# Designing a minibinder for a HEPN domain-containing protein

The target is a HEPN domain-containing protein from the Patescibacteria group.

Target sequence: MNKDEAVMVWINGAKRDKKMAEDSFVMKHYDWSLFFWQLVLEKVLKAVLLLREKEIIWTHNLTLLAKRAEITLTEDEMKELNEISTFNIEARYENIKSEFYLKANKKFASSWVIICNKFYKKFIMEIEK

Starting binder: SMSPEEIMKKINEKLAEIAAGKLSEEEKYETTGEIFSLLYELDQFEGTGEKILAVYEELKKLQ

In silico complex, binder last:
Amino acid sequence: MNKDEAVMVWINGAKRDKKMAEDSFVMKHYDWSLFFWQLVLEKVLKAVLLLREKEIIWTHNLTLLAKRAEITLTEDEMKELNEISTFNIEARYENIKSEFYLKANKKFASSWVIICNKFYKKFIMEIEK
Amino acid sequence: SMSPEEIMKKINEKLAEIAAGKLSEEEKYETTGEIFSLLYELDQFEGTGEKILAVYEELKKLQ
Repeated sequence: MNKDEAVMVWINGAKRDKKMAEDSFVMKHYDWSLFFWQLVLEKVLKAVLLLREKEIIWTHNLTLLAKRAEITLTEDEMKELNEISTFNIEARYENIKSEFYLKANKKFASSWVIICNKFYKKFIMEIEK
Repeated sequence: SMSPEEIMKKINEKLAEIAAGKLSEEEKYETTGEIFSLLYELDQFEGTGEKILAVYEELKKLQ
């Protein structure tokens, strides 16, 4: 598999997760919607790493991935990515009710979806030259 | 650590539970969340993208 094909594998995975994030939001599973949005950004960043011939780091830390990909981030963007990075862990609680489930209502999720879409567009532009 | 086949079996069982129409709204919500967790596990395997999308289309139909 050549580099361009491998990059597209990551991008197609991200697009699949984006559909998951959008569909789960419509189903009112806001915690899972934010969980899938974290995976979207993670996969796009891994695609950027691969495109730039950087070693893939196996982490959910989006700020670390973006820095390794040599993407410029403001202080505010780092704080936002740090928060989004937590959605992967918080959404996996096994209890019927978790702190994240209660926190991730429609208003909370709607605001973070806007921010996740901003980062999606920012990172995808690094792939589309 | 389940195989993709075992994951799909569990997903299909839960889809069938929703489709049977005997779950309360709370039970449907919980079962749907369990399917999302299984889809996350399935996504860790290569070549499962078409199966994942098919599950999403079925979930949308059952809503």

All structures and binding outcomes here are predictions from modelling, not measurements.

## The binder's tail and the surface around target H29

The first candidate changes Q to M at position 63, the binder's last residue, which rests against target M27. Does this cost any predicted binding relative to the baseline, the best design so far?

Yes, predicted binding drops, and the starting design remains the baseline. The candidate has no reliable bound structure, so contacts cannot explain why methionine does worse.

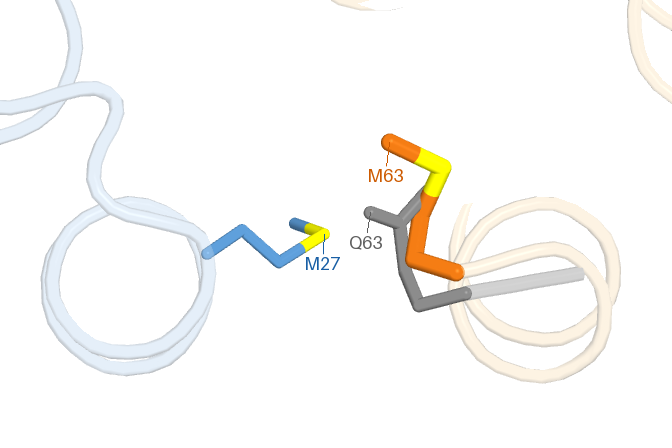
Q to M at binder position 63 beside target M27, with the old side chain gray, the new one orange and target residues blue. Only one of the repeated predictions is pictured each time, with dashes for its possible hydrogen bonds; the discussion ignores those that don't recur across predictions.

Binder Y29, in helix 2, lies against target H29 and Y101. True or false: with Y to A at position 29, predicted binding stays about the same?

False; the candidate is predicted to bind worse and is dropped. Its placement is uncertain, but a methyl group probably cannot cover the target's rings as tyrosine does.

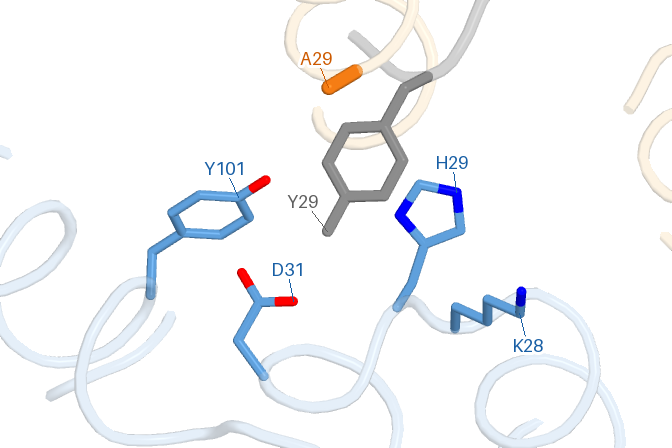
Y to A at binder position 29, with target K28, H29, D31 and Y101.

Binder G33, one helical turn along, only grazes target H29 and W32. Is G to R at position 33 expected to increase affinity?

Yes, a large increase is expected, and this becomes the baseline. R33 lies against target H29, W32 and Y101 and forms a salt bridge with D31. Binder Y29 gains hydrogen bonds to target Y101 and the K28 backbone, although binder L39 leaves target M20 and binder E57 loses its salt bridge to target K19. Arginine likely fills empty space among the rings while delivering its charge to an acid.

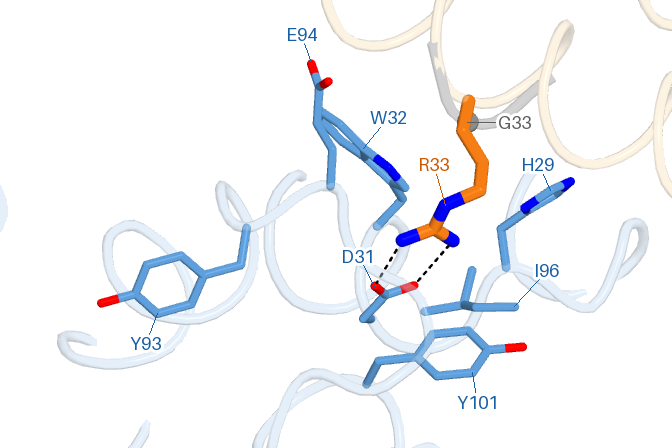
G to R at binder position 33, with target residues including H29, D31, W32 and Y101.

## Helix 2 opposite target W32

Binder F36 nestles against target S24, H29, W32 and the target's own F36, while binder L53, in helix 3, touches target R16. What is the predicted verdict on F to T at position 36 with L to F at position 53?

Unfavourable, with much weaker modelled binding and no dependable structure. Small, polar threonine may suit the aromatic cluster poorly, but this pair cannot apportion the blame.

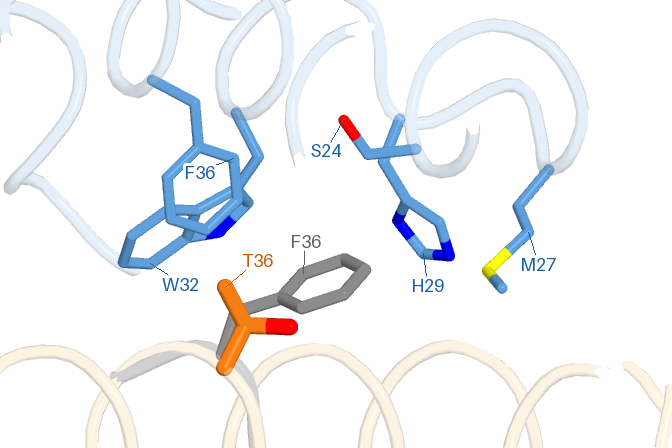
F to T at binder position 36, overlaid on the earlier pose, with target S24, M27, H29, W32 and F36.

Binder R33 pairs with target D31 and shares H29 and W32 with binder F36. Can R to H at position 33 with F to L at position 36 be regarded as beneficial for predicted binding?

No, the pair is predicted to be highly detrimental, and the binder finds no convincing placement. Histidine is shorter than arginine and mostly uncharged, and leucine lacks a flat ring, so either could contribute.

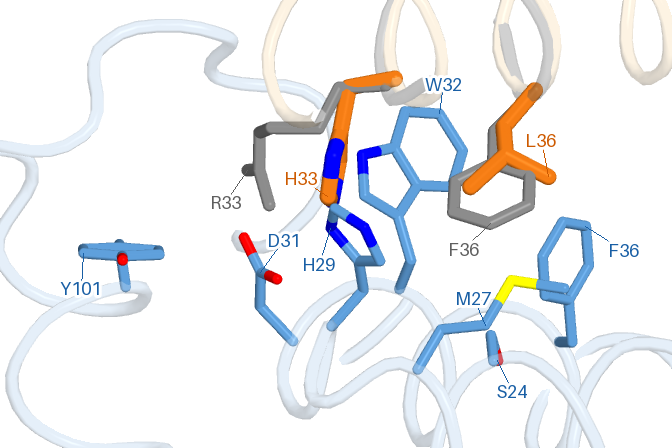
R to H at binder position 33 and F to L at 36, overlaid on the earlier pose, with target residues including H29, D31, W32 and F36.

Could F to V at position 36 alone, replacing the binder ring that meets target S24, H29, W32 and F36, weaken the modelled interaction?

Yes, it likely weakens it greatly. No trustworthy complex emerges, but this mutation isolates the position: being hydrophobic is apparently not enough. Valine has less reach, and its branching near the backbone is less comfortable in a helix.

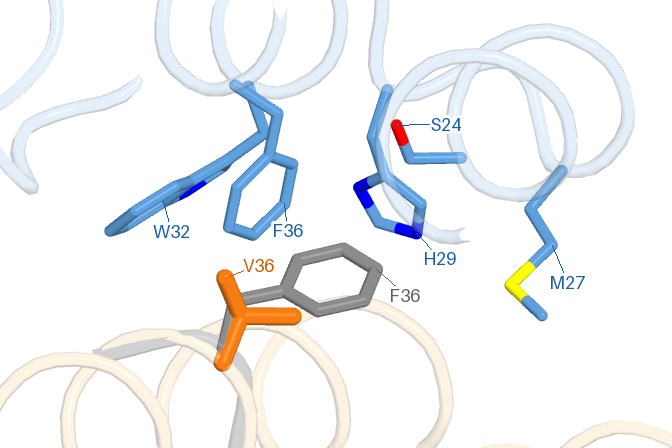
F to V at binder position 36, overlaid on the earlier pose, with target S24, M27, H29, W32 and F36.

Does R to V at position 33, where the binder touches target H29, D31, W32 and Y101, cost any predicted binding?

Yes, a great deal, and the bound arrangement becomes uncertain. Valine offers neither length nor charge, which fits the idea that arginine does more than simply replace glycine with a side chain.

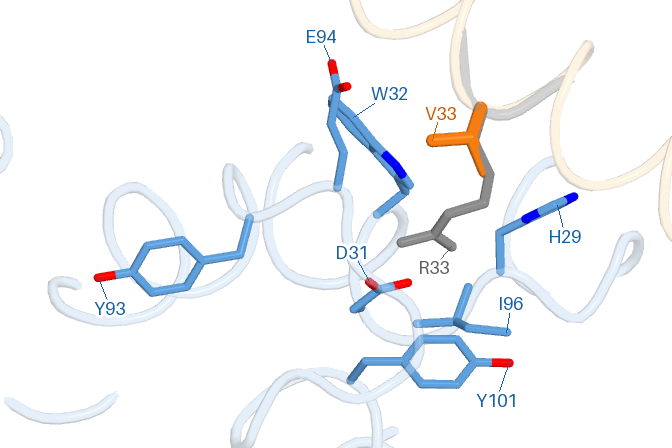
R to V at binder position 33, overlaid on the earlier pose, with target residues including H29, D31, W32 and Y101.

Binder S37 touches target W32, beside binder F36 in its aromatic cluster. True or false: F to M at position 36 with S to T at position 37 leaves predicted binding about equal?

False; predicted binding is far worse. M36 keeps target S24, H29 and W32 but misses target F36, and T37 only brushes W32 and Y93. Despite some new packing elsewhere, binder R33 loses target W32 and binder D43 loses its salt bridge to target R16. The helix may sit differently, through either mutation or both.

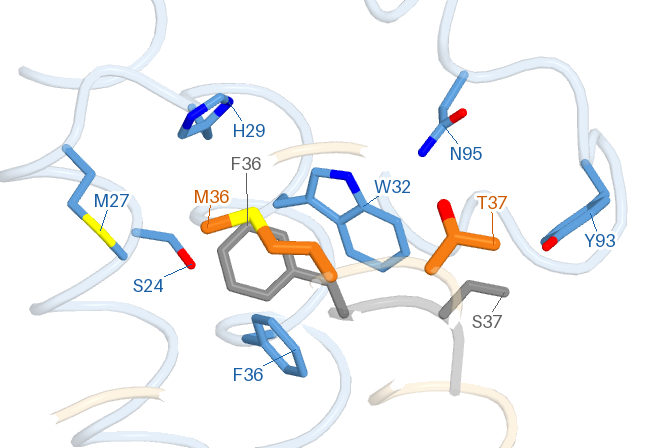
F to M at binder position 36 and S to T at 37, with target residues including S24, H29, W32, F36 and Y93.

## The end of helix 3 near target M27

Binder L59 makes no lasting contact with the target. Is L to V at position 59 expected to increase affinity?

No; a large decrease is expected. V59 touches target M27 and the salt bridge from binder E57 to target K19 returns, while binder Y29 loses its hydrogen bond to target Y101. These changes hardly explain so large a drop. Leucine may help support the binder's own fold.

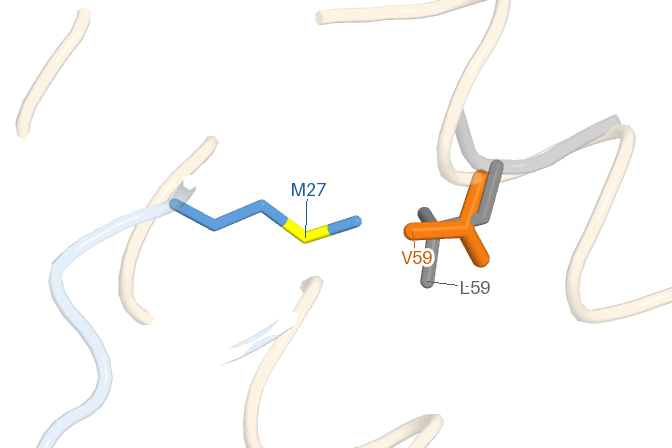
L to V at binder position 59, with target M27.

Binder K60 forms a salt bridge with target D23, and binder Q63 touches target M27. What is the predicted verdict on K to R at position 60 with Q to L at position 63?

Strongly unfavourable for modelled binding, even though the positive charge is kept. Without a reliable structure, the cause is unclear. Methionine at 63 also fares poorly, hinting that a hydrophobic tail is unhelpful, but arginine could contribute too.

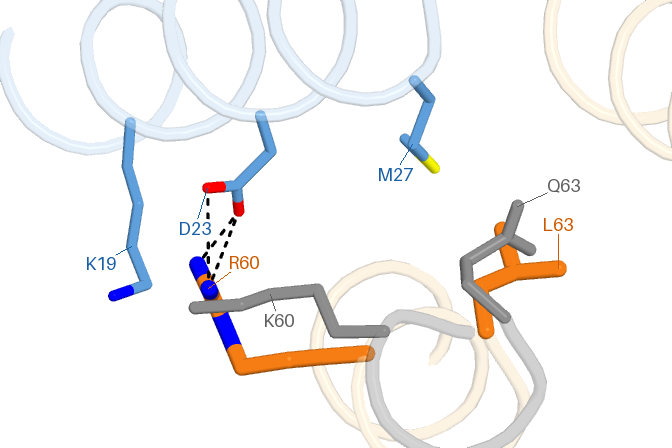
K to R at binder position 60 and Q to L at 63, with target K19, D23 and M27.

## Along the face of helix 2

Binder Y29 touches target H29 and hydrogen bonds to Y101 and the K28 backbone, while binder S37 touches target W32. Can Y to F at position 29 with S to A at position 37 be regarded as beneficial for predicted binding?

Yes, the pair is predicted to be beneficial, and both mutations enter the baseline. F29 stays against target H29 without the hydrogen bonds, A37 still touches W32, and binder E57 regains its salt bridge to target K19. The ring at 29 seems to matter more than its hydroxyl, and alanine may steady the helix, though neither mutation is tested alone.

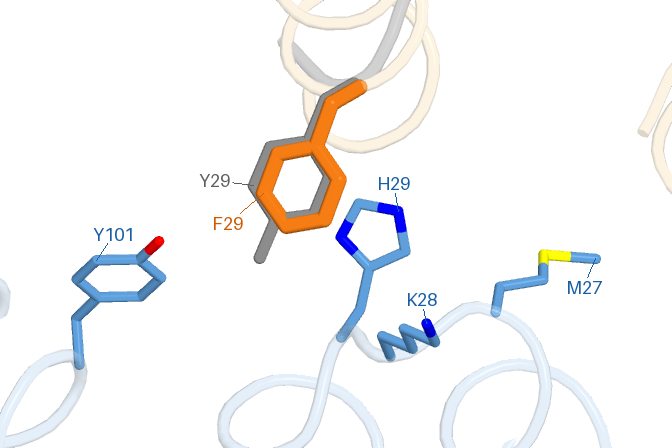
Y to F at binder position 29, with target M27, K28, H29 and Y101.

Binder F36 still meets target S24, H29, W32 and F36, and binder L53 meets target R16. Could F to L at position 36 with L to M at position 53 weaken the modelled interaction?

Yes, it likely weakens it severely. L36 loses target S24, while M53 reaches K19 as well as R16. Binder R33 slips off target W32, and binder Y56 trades hydrogen bonds to target D23 and the K19 backbone for one to S24. Given valine's result, position 36 is the likelier cause, though it is not isolated here.

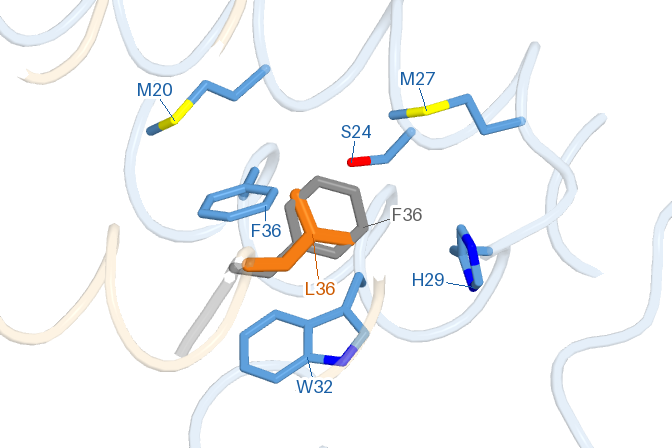
F to L at binder position 36, with target M20, S24, M27, H29, W32 and F36.

Binder D43 forms salt bridges with target R16 and K43, but also sits near the like-charged D17. Does D to S at position 43 cost any predicted binding?

Yes, the predicted loss is large. S43 only skims target R16, and binder Y56 loses its hydrogen bonds to target D23 and the K19 backbone. Attraction to the basic residues apparently outweighs any repulsion from D17.

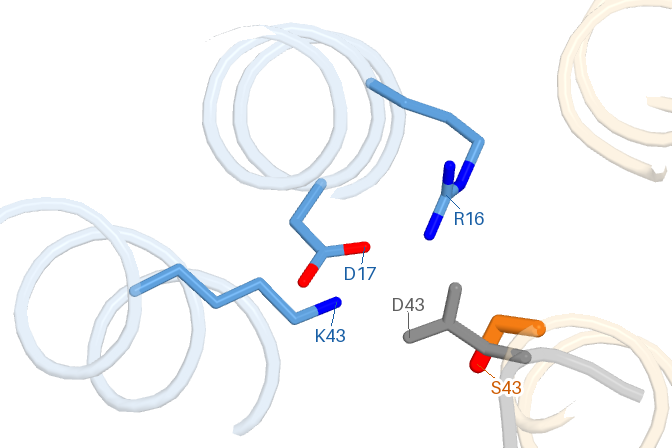
D to S at binder position 43, with target R16, D17 and K43.

True or false: F to W at position 36, putting a larger binder ring against target S24, H29, W32 and F36, leaves predicted binding about equal?

False; the candidate is predicted to bind far worse and has no credible placement. Tryptophan may be too bulky. Since smaller residues also fare badly, the site seems to select for phenylalanine's particular size and shape.

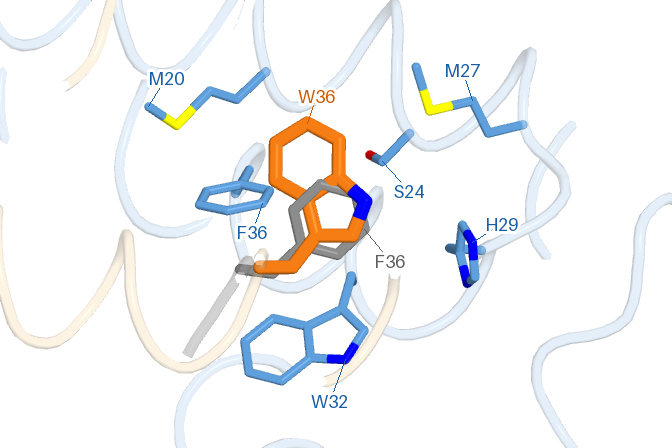
F to W at binder position 36, with target M20, S24, M27, H29, W32 and F36.

## Helix 3 and the neighbouring aromatic cluster

Binder Y56 lies against target K19, M20 and D23, with hydrogen bonds to D23 and the K19 backbone. Is Y to W at position 56 expected to increase affinity?

Yes, a large increase is expected, and W56 joins the baseline. It gives up target K19 but keeps M20 and D23, including a hydrogen bond to D23, and reaches target F36. Binder F36 also gains target M27. The broader ring probably extends the hydrophobic packing while its NH serves the acid.

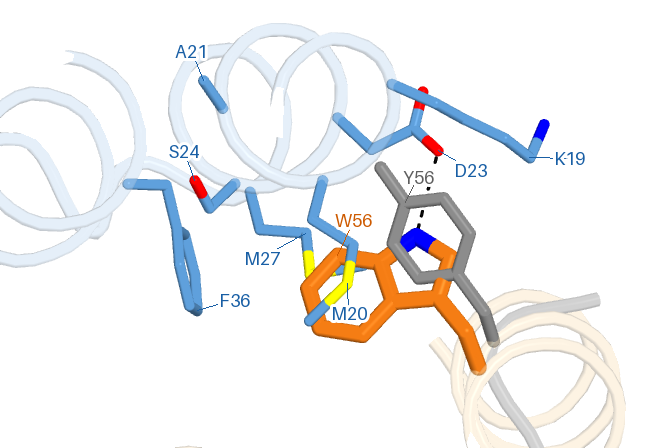
Y to W at binder position 56, with target residues including K19, M20, D23 and F36.

What is the predicted verdict on L to Q at position 53, where the binder leans on target R16?

Neutral. Modelled binding is about unchanged, and the baseline keeps leucine. Q53 makes only glancing contact with R16. Binder Y40 gains a hydrogen bond to target E90, while binder E57 loses its salt bridge to target K19. Either these changes offset each other or leucine's contact contributes little.

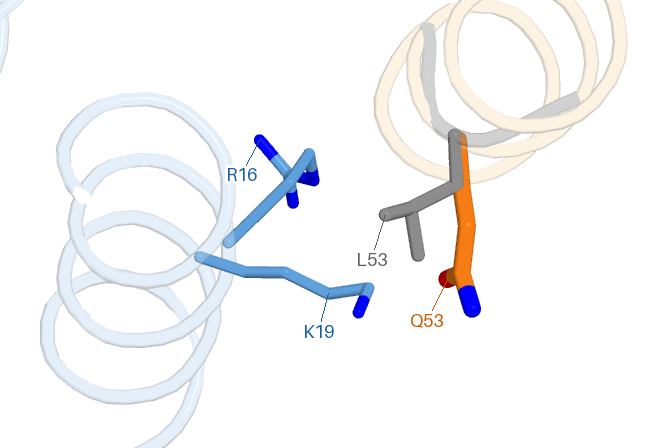
L to Q at binder position 53, with target R16 and K19.

Binder E57 forms a salt bridge with target K19. Can E to S at position 57 be regarded as beneficial for predicted binding?

No, it is predicted to be inconsequential, and E57 stays. S57 has no stable target contact, and binder W56 loses its touch on target F36. The salt bridge comes and goes between candidates, suggesting a flexible, water-exposed pair worth little.

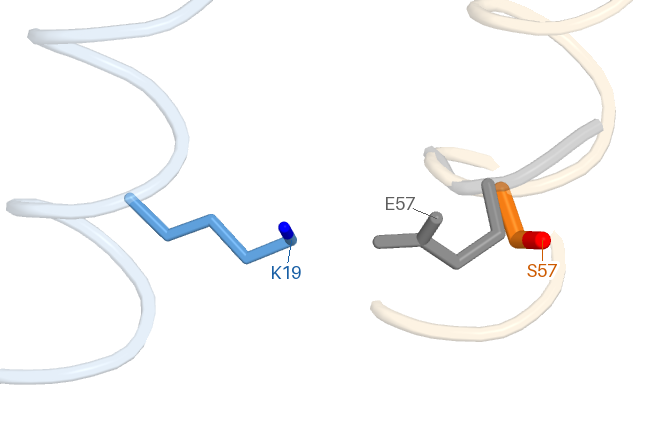
E to S at binder position 57, with target K19.

Binder R33 hydrogen bonds to target H29, pairs with D31 and touches W32 and Y101, while binder F36 meets target S24, M27, H29, W32 and F36. Could R to P at position 33 with F to H at position 36 weaken the modelled interaction?

Yes, it likely weakens it drastically, leaving no reliable complex. Proline removes the charge and tends to break helices, and histidine is smaller and more polar than phenylalanine. Either could be responsible.

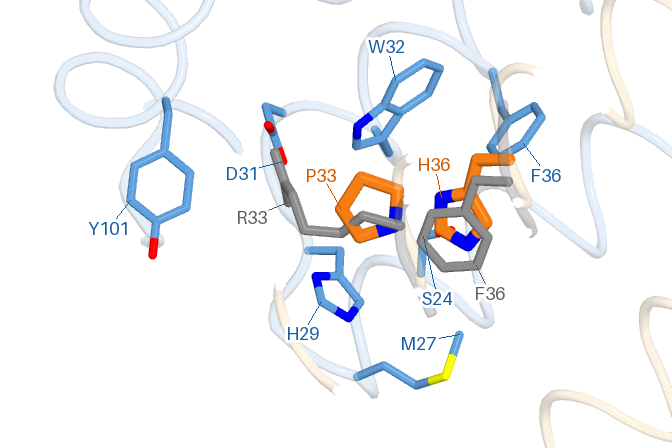
R to P at binder position 33 and F to H at 36, with target residues including H29, D31, W32 and F36.

## What this target wants from a binder

The best design carries Y to F at position 29, G to R at 33, S to A at 37 and Y to W at 56. It is predicted to bind far better than the start, with a confidently modelled interface.

Final binder: SMSPEEIMKKINEKLAEIAAGKLSEEEKFETTREIFALLYELDQFEGTGEKILAVWEELKKLQ

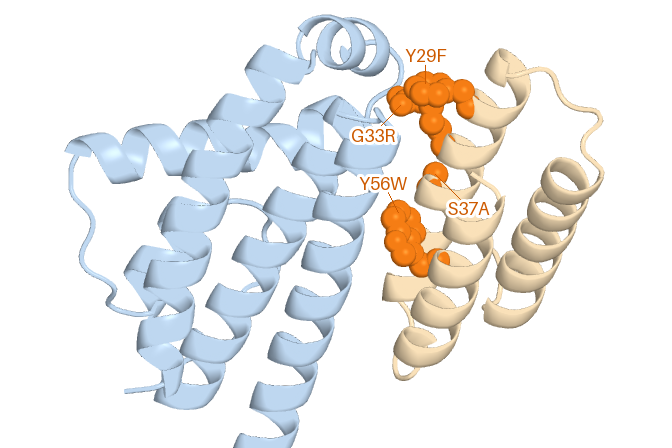
The final complex, with the target pale blue, the binder pale orange and side chains that differ from the start as orange spheres.

The predictions favor a binder that covers the target's aromatic cluster from helix 2: phenylalanine at 36 against target H29, W32 and F36, and arginine at 33 reaching past the rings to target D31. They also favor a ring at binder position 29, best as phenylalanine combined with alanine at 37. Further along, aspartate at 43 should face target R16 and K43, and on helix 3, tryptophan at 56 should cover target M20 and hydrogen bond to D23. Binder Y40 rests on target F35, L39 and R92, but its importance is untested.

Binder positions 53 and 57 tolerate glutamine and serine, respectively, with little predicted change. The predictions argue against smaller or larger residues at 36, short ones at 33, alanine at 29, losing the acid at 43, valine at 59 and, more tentatively, a hydrophobic residue at 63.